The surface this binder covers is mostly β-strand, edged by a few loops, with small side chains lying among acidic residues and histidines. It belongs to the lipid/polyisoprenoid-binding YceI-like domain-containing protein from Maricaulaceae, and the binder is a 123-residue nanobody. Every complex described here is a computed model, and every binding outcome is a prediction rather than a measurement.

Target sequence: MLRTSLLALAGLALMAPTALAQDWTVDHDASSVAFETTVSGGAVTGAFDTWTAAITLDPADLENARIEASVTTASGSTGNRQMDDSMLSNAGLNPTDFETARFVSDDIRATDTGYEAHGILTIRGSDQPLVMPFTLDITDGRAVADSHFVIARTDFGIGGSSWGSAAAEIAMVLHIEADAAN

Starting nanobody: EVQLVESGGGLVQPGGSLRLSCAASGFDLEFFYMSWVRQAPGKGLEWVAVILPVFDSKDYVDSVKGRFTISRDNAKKSLYLQMNSLRAEDTAVYYCARQKVGGYFTVDGIDVRGQGTLVTVSS

Predicted structure:
């Protein structure tokens, strides 16, 4: 019942002080934005080397939490030249017209096993709702967050129906380490 | 602390089987590309198998295809390598490894590995 969920959230809010937002500085060398998919029945993995994330997150004050992440689409690679050429082509991510892919949260919630960031994922100019599950461990001002989720490339117009040998499902695999900002 | 501890190695006759286990601690397996690599006497590291974190897609070096099976159990934080139809050339120290993300199937992509477990295939 919606009322029971509101009471649980209100109880957590009442137990926490009204505080300024907690910001995080991402440690890019310890972090990665990766993906996996299947082409012709074979596994394909890759990563994006250039990205940013503006993270405001205090587990005791989720009402003020926000994630805004941006990935430079041209920085994607799979270690396979032919696949990289396809991914970075006009039919793929089309970096010439779409320099970034972006996620912006509008609601971050606690769950039984971690957290969910609800928001909009924009790739190739197409906006799609996304629920991004993640785990979070904060120790001595250091956060470690892990996530995986599946998107359909075809929802974003990537490759369309002409990439019949490539799976529509793309799994994103995220590992983020960050330090509390002063 | 991130740690990987291998076990299950030993002496086995050609045609025999062994199952290697790897216990992971300090991280959740389900968010990482996990692999087995090996080092035969007097040789460099050779990548053997990988399992991908979301779709459980698997790949193997050609010399072990059809004989070896990689698997994992995320709840037990464990990675496995079932080795069947073992040959003398499979003799090596086997390492459980966590791959850096990005790229494909290289020993240069390892950021954490264990101390290894010796497999000897000999009559």
């Amino acid at each position: 019942m919606l009322r029971t969920s509101l009471l649980a959230l209100a109880g957590l809010a009442l137990m926490a002080p009204t505080a300024l937002a907690q910001d995080w500085t991402v440690d890019h060398d310890a972090s990665s934005v990766a993906f996996e998919t299947t082409v012709s029945g074979g596994a394909v993995t890759g990563a994006f080397d250039t990205w940013t994330a503006a993270i405001t997150l205090d587990p005791a004050d989720l009402e003020n939490a926000r994630i805004e992440a941006s990935v430079t689409t041209a920085s994607g690679s799979t270690g396979n030249r032919q696949m990289d050429d396809s991914m970075l082509s006009n039919a793929g991510l089309n970096p010439t017209d779409f320099e970034t892919a972006r996620f912006v949260s509008d609601d971050i919630r606690a769950t039984d096993t971690g957290y969910e960031a609800h928001g909009i994922l924009t790739i190739r100019g197409s906006d799609q709702p996304l629920v991004m599950p993640f785990t979070l461990d904060i120790t001595d001002g250091r956060a470690v967050a892990d996530s995986h989720f599946v998107i359909a490339r075809t929802d974003f117009g990537i490759g369309g129906s002409s990439w019949g040998s490539a799976a529509a499902e793309i799994a994103m695999v995220l590992h983020i380490e960050a330090d509390a900002a002063n | 602390e991130v740690q990987l501890v291998e076990s299950g190695g030993g002496l086995v006759q050609p045609g025999g089987s062994l199952r290697l286990s790897c216990a992971a601690s300090g991280f959740d397996l389900e968010f990482f590309y996990m692999s087995w690599v090996r080092q035969a006497p007097g040789k460099g590291l050779e990548w053997v198998a990988v399992i991908l974190p979301v779709f459980d897609s698997k790949d193997y070096v050609d010399s072990v295809k059809g004989r070896f099976t990689i698997s994992r159990d995320n709840a037990k934080k464990s990675l496995y390598l079932q080795m069947n139809s073992l040959r003398a050339e499979d003799t090596a120290v086997y390492y459980c490894a966590r791959q850096k993300v990005g790229g494909y199937f290289t020993v240069d992509g390892i950021d954490v590995r264990g101390q290894g477990t010796l497999v000897t295939v000999s009559s």

Numbering runs sequentially along each chain, not by an antibody scheme. All substitutions are in the binder's three recognition loops, CDR1 to CDR3. Each variant is made from, and compared with, the best design so far.

Q: Would Tyr104Val disrupt binding to the target?

A: No, it is predicted to enhance binding, and Val104 is carried forward. In CDR3, the tyrosine hydrogen-bonds to the backbone of target Ala43, whereas valine only grazes target Thr45. Other contacts also disappear, including the bond from the binder's Gly103 backbone to target Thr45, so the contacts do not explain the gain.

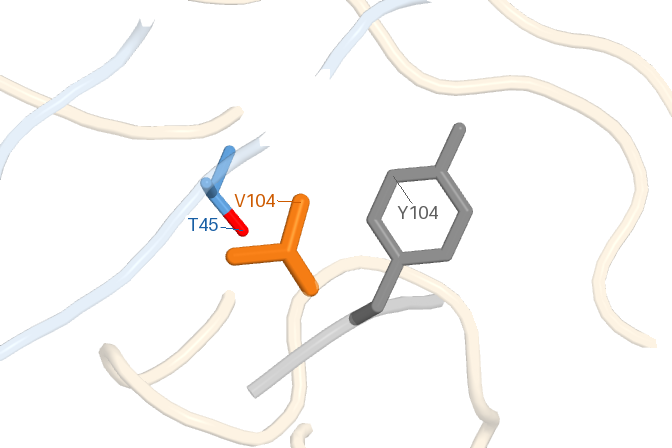
Tyr104Val near target Thr45, with the old binder laid onto the new pose, the old side chain gray, the new one orange and the target blue. The close-ups each come from a single predicted structure, whose polar contacts are dashed; the text goes by what most predictions agree on, which may be fewer bonds.

Q: Could Phe31Asn give the binder a tighter hold on the target?

A: No, the predicted hold is much looser. The CDR1 phenylalanine lies against target Thr135, Asp146, Ser147 and His148. Asparagine keeps only Asp146, to which it hydrogen-bonds, and binder Glu30 loses its bond to target His148. In this setting, the new polar contact seems too little to replace what is lost.

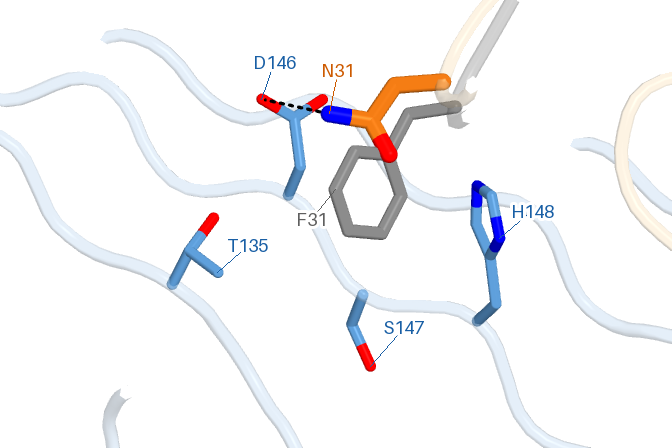
Phe31Asn with target Thr135, Asp146, Ser147 and His148.

Q: How would Phe55Leu change the binder's engagement with the target?

A: It is expected to weaken engagement. This CDR2 position keeps its backbone hydrogen bond to target Glu36 and its contact with Ala171, but trades target Val150 and Glu169 for Thr37. Binder Glu30 also lets go of target His148. A broad aromatic ring probably covers this patch better than leucine can.

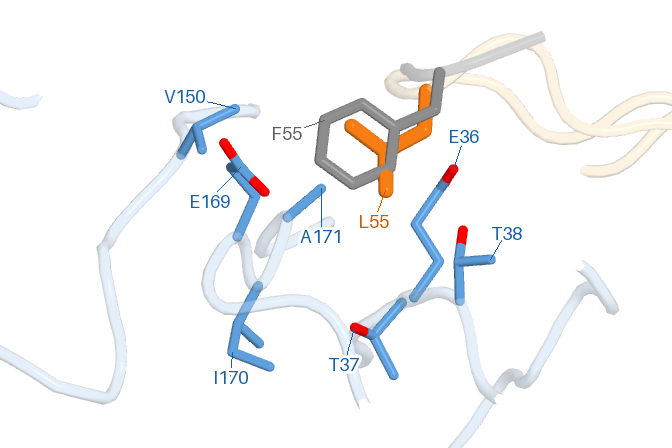
Phe55Leu among target Glu36, Thr37, Val150, Glu169 and Ala171.

Q: Would Ser57Arg disrupt binding to the target?

A: Yes, predicted binding suffers. The CDR2 serine scarcely reaches target Thr38 and Ala43, while arginine forms a hydrogen bond to Thr38. That bond may not repay the cost of immobilizing a long, charged side chain and removing some of its water.

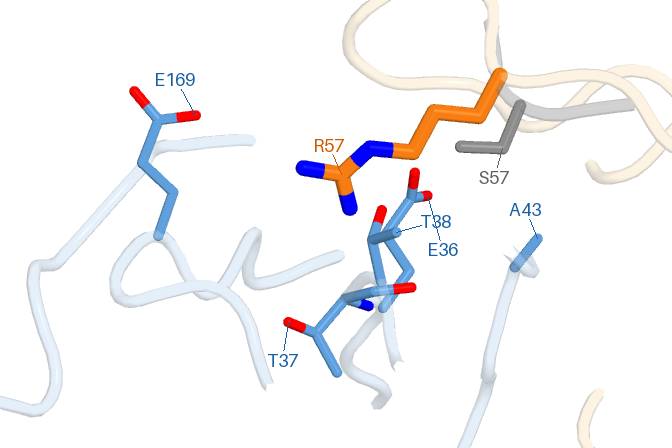
Ser57Arg beside target Thr38 and Ala43.

Q: Could Phe31Asn + Val101Leu tighten the binder's hold?

A: No, the modelled hold is looser. Binder Asn31 touches target Asp146 and bonds to His148, but the ring's wider coverage is gone, as is binder Glu30's bond to that histidine. In CDR3, position 101 moves from target Ser32 and Ala34 to Val173 and His175. The setback is smaller than with Phe31Asn alone, suggesting that leucine partly compensates.

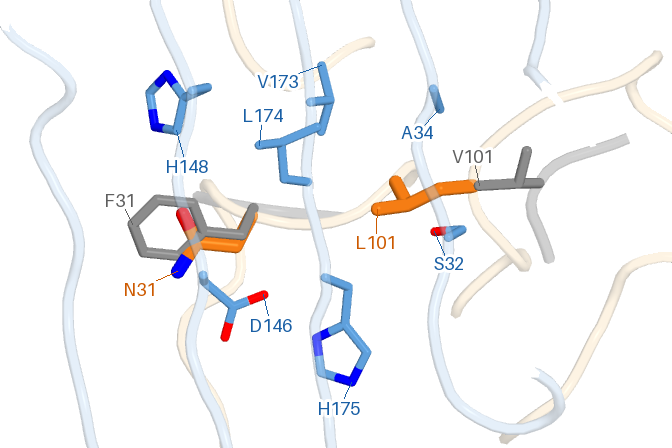
Phe31Asn + Val101Leu with target Ser32, Ala34, Asp146, His148, Val173 and His175.

Q: How would Phe31Asn + Pro53Asn change engagement with the target?

A: Predicted engagement weakens greatly. Binder Asn31 retains only target Asp146. In CDR2, Asn53 gains a backbone hydrogen bond to target Glu36 but gives up proline's contact with target Val173. The whole binder shifts, and its Phe55 backbone loses its own bond to Glu36. Since Phe31Asn is very costly alone, the share due to Asn53 is unclear.

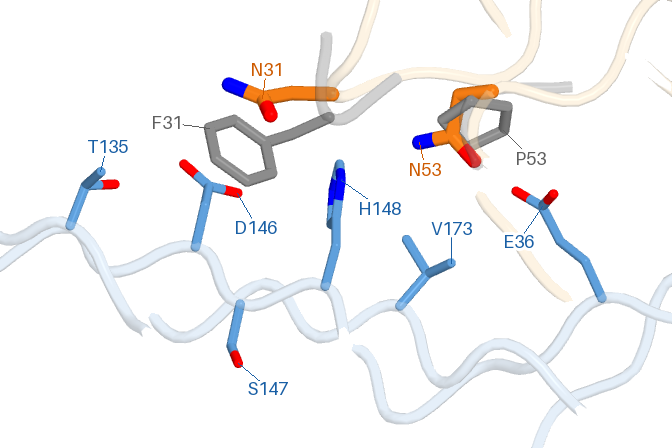
Phe31Asn + Pro53Asn with target Glu36, Asp146, His148 and Val173.

Q: Would Tyr33Lys + Val54Tyr disrupt binding?

A: Yes, the predicted disruption is severe. Beforehand, Tyr33 in CDR1 rests on target Thr45, while Val54 in CDR2 fits against target Glu36, His148 and Ala171 and bonds to Glu36 through its backbone. The variant cannot be placed reliably, so its contacts are unknown. Crowding at 54 and loss of the ring at 33 are both plausible causes.

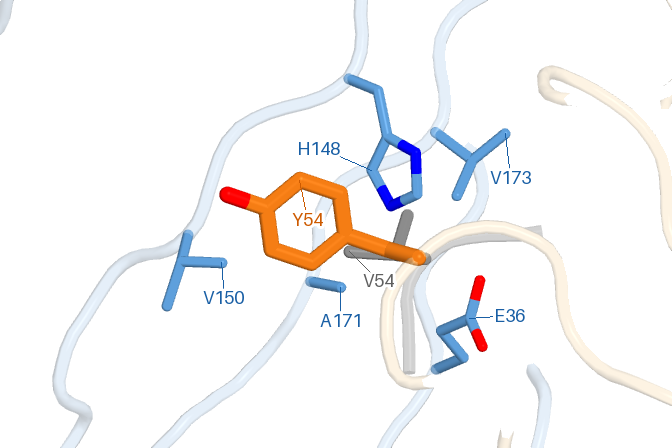
Val54Tyr with target Glu36, His148 and Ala171.

Q: Could Tyr33Phe + Phe55Trp + Ser57Tyr give the binder a tighter hold?

A: No, the computed hold stays similar, and the variant is not kept. Binder Phe33 adds target Ala34 and Val173 to its Thr45 contact, and Tyr57 settles against target Gly42 and Ala43. Binder Trp55 covers the old patch plus target Ile170, but loses the backbone bond to Glu36. These aromatic residues appear tolerated together, although gains and losses may be cancelling.

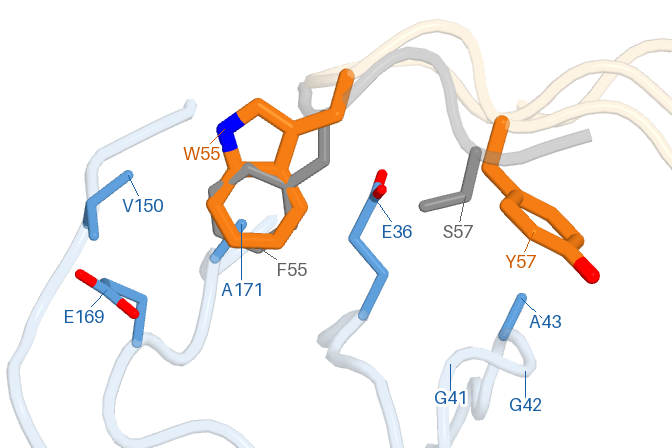
Phe55Trp + Ser57Tyr with target Glu36, Gly42, Ala43, Val150 and Glu169.

Q: How would Glu30Tyr change the binder's engagement?

A: It weakens engagement in the model. The CDR1 glutamate hydrogen-bonds to target His148; tyrosine leans on that histidine and bonds to it through the backbone instead. Binder Tyr33 and Pro53 gain contacts with target Val173 and His148, respectively. The added packing does not explain the decline, though a carboxylate may simply suit the histidine better.

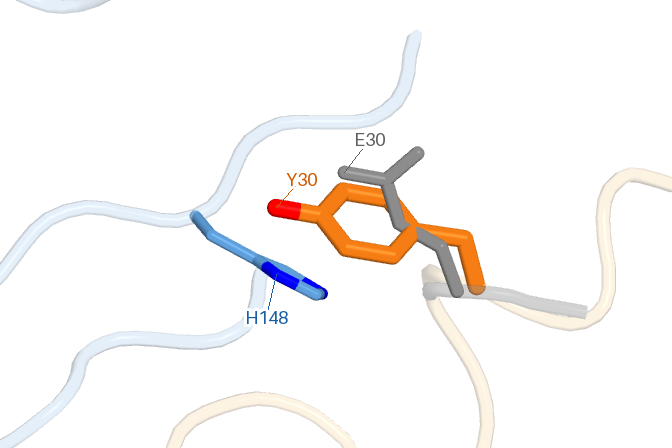
Glu30Tyr next to target His148.

Q: Would Leu52Lys + Val101Thr disrupt binding to the target?

A: Yes, binding is predicted to fall sharply. Leu52 in CDR2 ordinarily lies across target Glu36 and Thr45, and binder Val101 meets target Ser32 and Ala34. No trustworthy arrangement emerges for the variant. Both substitutions put polar groups where nonpolar side chains were packed, which may be costly, but neither can be blamed separately.

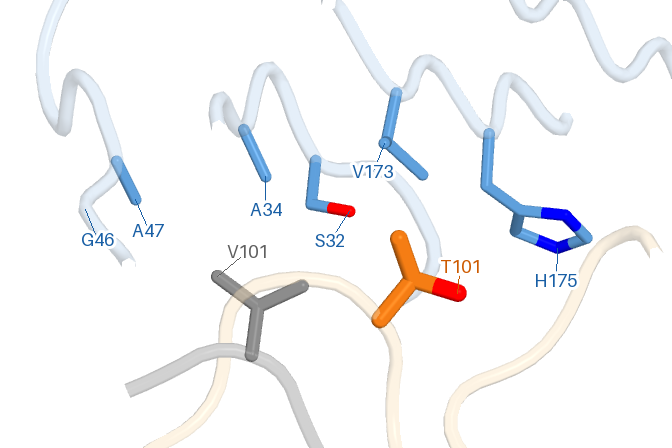
Val101Thr with target Ser32, Ala34, Val173 and His175.

Q: Could Glu30Arg + Phe32Ile give the binder a tighter hold on the target?

A: No, a looser hold is expected. Arginine replaces the hydrogen bond to target His148 with glancing contact there and at Thr135. Binder Phe32 lightly brushes target Asp146 and His175, whereas isoleucine finds no lasting partner. CDR1 seems to give up contacts and receive little in return.

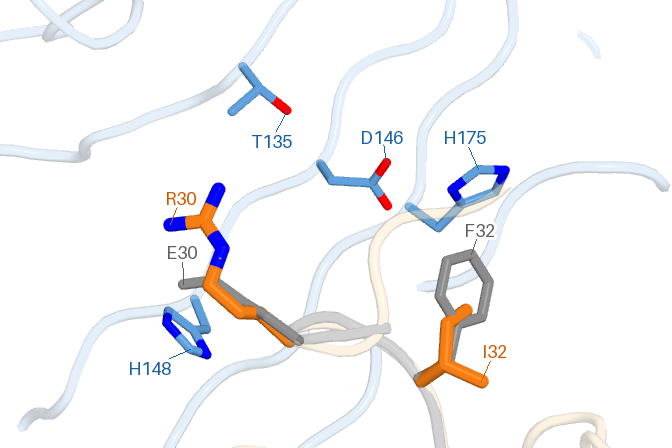
Glu30Arg + Phe32Ile near target Thr135, Asp146, His148 and His175.

Q: How would Tyr33Gly + Val54Lys change engagement?

A: It greatly weakens predicted engagement, leaving the binder's position uncertain. Glycine removes the ring that rests on target Thr45, and lysine puts a long, charged chain into valine's place among target Glu36, His148 and Ala171. Either could be responsible, and a nearby acidic residue apparently does not rescue the pair.

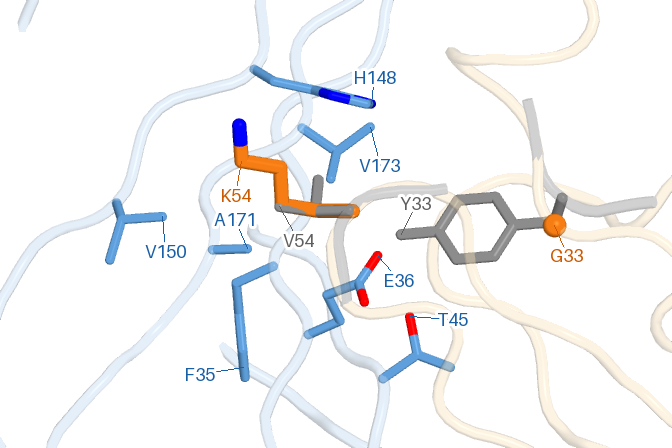
Tyr33Gly + Val54Lys with target Glu36, Thr45, His148 and Ala171.

Q: Would Phe31Asn + Pro53Val + Val101His disrupt binding?

A: No, predicted binding improves, and all three substitutions are carried forward. Binder Asn31 now hydrogen-bonds to both target Asp146 and His148. Binder Val53 has the backbone NH that proline lacks and bonds to target Glu36, while keeping Val173 and adding His148. Binder His101 touches target Ser32 but no longer Ala34.

Elsewhere, binder Tyr33 gains a hydrogen bond to target Glu36 and Phe32 meets target His175, although Glu30 loses target His148 and Phe55 loses target Val150. Asn31, harmful alone, evidently depends on its company. Valine's pairing of a backbone bond with nonpolar packing may help, but its effect is not isolated.

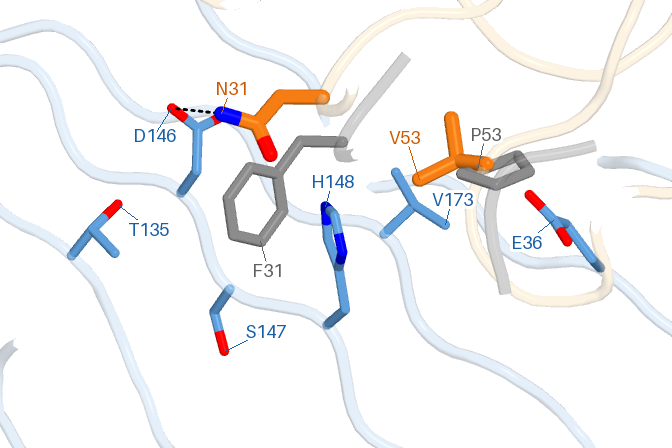
Phe31Asn + Pro53Val with target Glu36, Asp146, His148 and Val173.

Q: Could Ser57Arg tighten the hold of this updated binder?

A: No, the predicted hold is again looser. Where serine only skims target Ala43, arginine lies along target Gly42 and Ala43 and bonds to the Gly41 backbone. Meanwhile, binder Tyr33 loses target Ala34 and Val173. In both settings, arginine's new hydrogen bond seems insufficient to offset its costs.

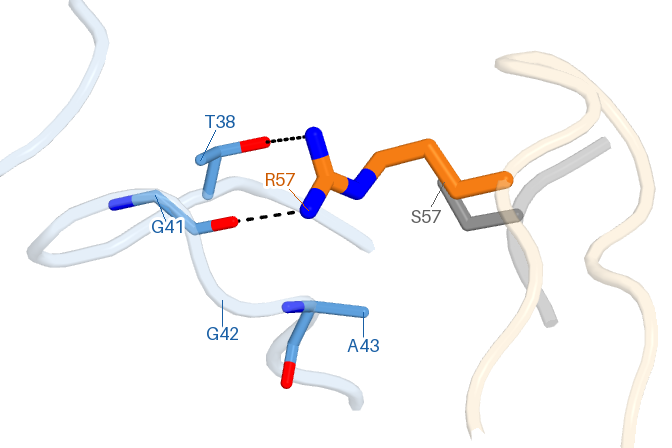
Ser57Arg beside target Thr38, Gly41, Gly42 and Ala43.

Q: How would Ser57Val + Gly103Val change engagement with the target?

A: It is predicted to strengthen engagement, and this variant becomes the best design so far. Binder Val57 sits against target Ala43. In CDR3, Val103 exchanges glycine's backbone bond to target Thr45 for packing against Gly46 and Thr78. Binder Leu52 also reaches target Ala43, and Lys100 bonds to the backbone of target Asp29, while Val104 leaves target Gly79. Compact nonpolar side chains probably fit well against these small target residues, though the credit belongs to the pair.

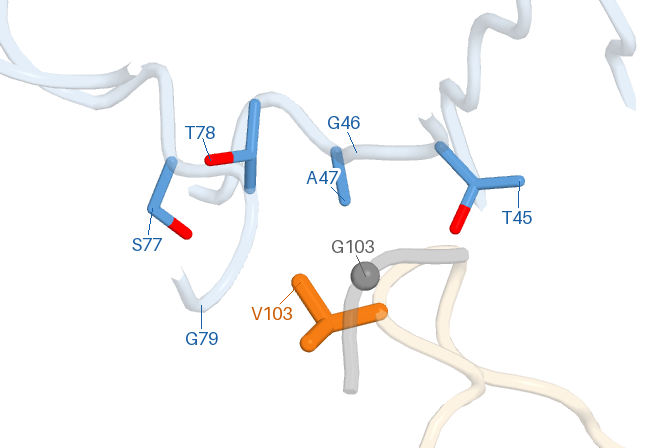
Gly103Val with target Thr45, Gly46, Thr78 and Gly79.

Q: Would Val53Lys + Asp59Lys disrupt binding to the target?

A: Yes, modelled binding drops steeply, and no dependable complex emerges. Binder Val53 normally nestles against target His148 and Val173 while bonding to Glu36; Asp59, also in CDR2, hardly meets target Ala43. Forcing a charge into valine's packed site is a likely problem, but the charge reversal at 59 may contribute.

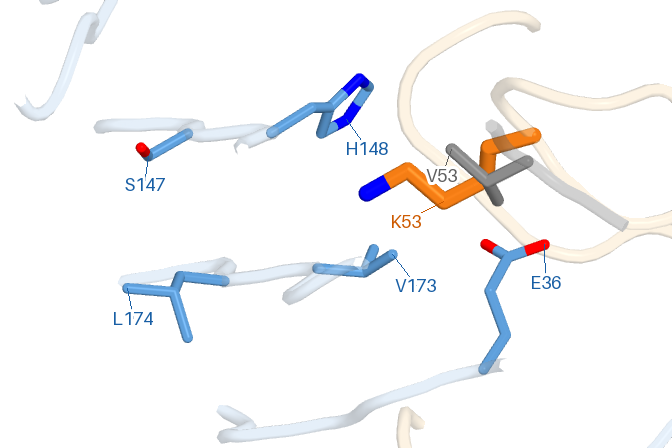
Val53Lys, laid onto the earlier design's pose, with target Glu36, His148 and Val173.

Q: Could Tyr33Trp + Phe105Arg give the binder a tighter hold?

A: No, the computed hold is far looser. Tryptophan keeps a hydrogen bond to target Glu36 but trades Val173 for Phe35. In CDR3, Phe105 covers target Ala43 and Thr45, whereas arginine bonds to the Ala43 backbone and leaves Thr45. Binder Gly102 also loses its backbone bonds to target Thr45 and Gly46, suggesting that the pair unseats this part of the loop.

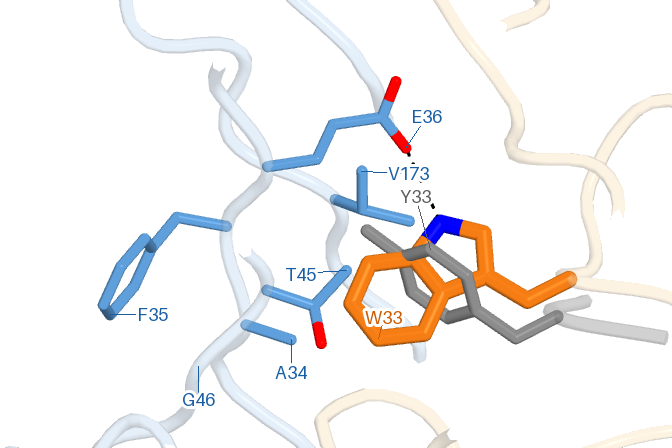
Tyr33Trp with target Phe35, Glu36, Thr45 and Val173.

Q: How would Phe55Val + His101Val change the binder's engagement?

A: Engagement is expected to weaken greatly. Binder Val55 keeps the backbone bond to target Glu36 but loses the ring's packing against Glu36, Thr37, Glu169 and Ala171. Binder His101, which by now touches target Ala47 and bonds to Asp49, gives way to a valine that meets target Ser32, Ala34 and Ala47 without that bond. The result fits the earlier cost of shrinking position 55, though both substitutions may matter.

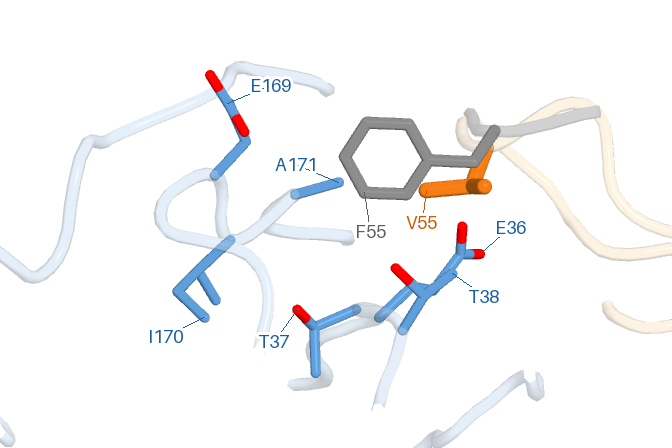
Phe55Val with target Glu36, Thr37, Glu169 and Ala171.

The best design overall carries Phe31Asn + Pro53Val + Ser57Val + Val101His + Gly103Val + Tyr104Val. It is predicted to bind far better than the starting nanobody, and its interface is modelled with confidence.

Final sequence: EVQLVESGGGLVQPGGSLRLSCAASGFDLENFYMSWVRQAPGKGLEWVAVILVVFDVKDYVDSVKGRFTISRDNAKKSLYLQMNSLRAEDTAVYYCARQKHGVVFTVDGIDVRGQGTLVTVSS

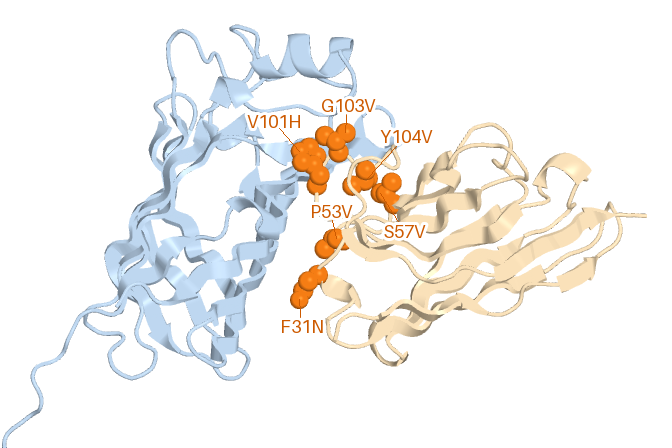
The whole final complex, with the target pale blue, the binder pale orange and side chains that differ from the start as orange spheres.

The predictions favor a binder built around target Glu36, which hydrogen-bonds to binder Tyr33 and the backbone of positions 53 to 55. Nonpolar side chains surround those bonds: leucine at 52, valines at 53 and 54, and an aromatic ring at 55. In CDR1, they favor keeping Glu30 and Phe32, while Asn31, facing target Asp146 and His148, features in an improvement only alongside binder Val53 and His101.

Along the target's stretch from Ala43 to Asp49, the favored binder has compact valines at 57, 103 and 104, histidine at 101, backbone bonds from Gly102 and phenylalanine at 105. The predictions argue against shrinking the ring at 55, placing arginine at 57 or introducing Asn31 alone. They also disfavor lysine at 33 or 52 to 54, and tryptophan at 33 with arginine at 105, although that evidence comes only from combined substitutions.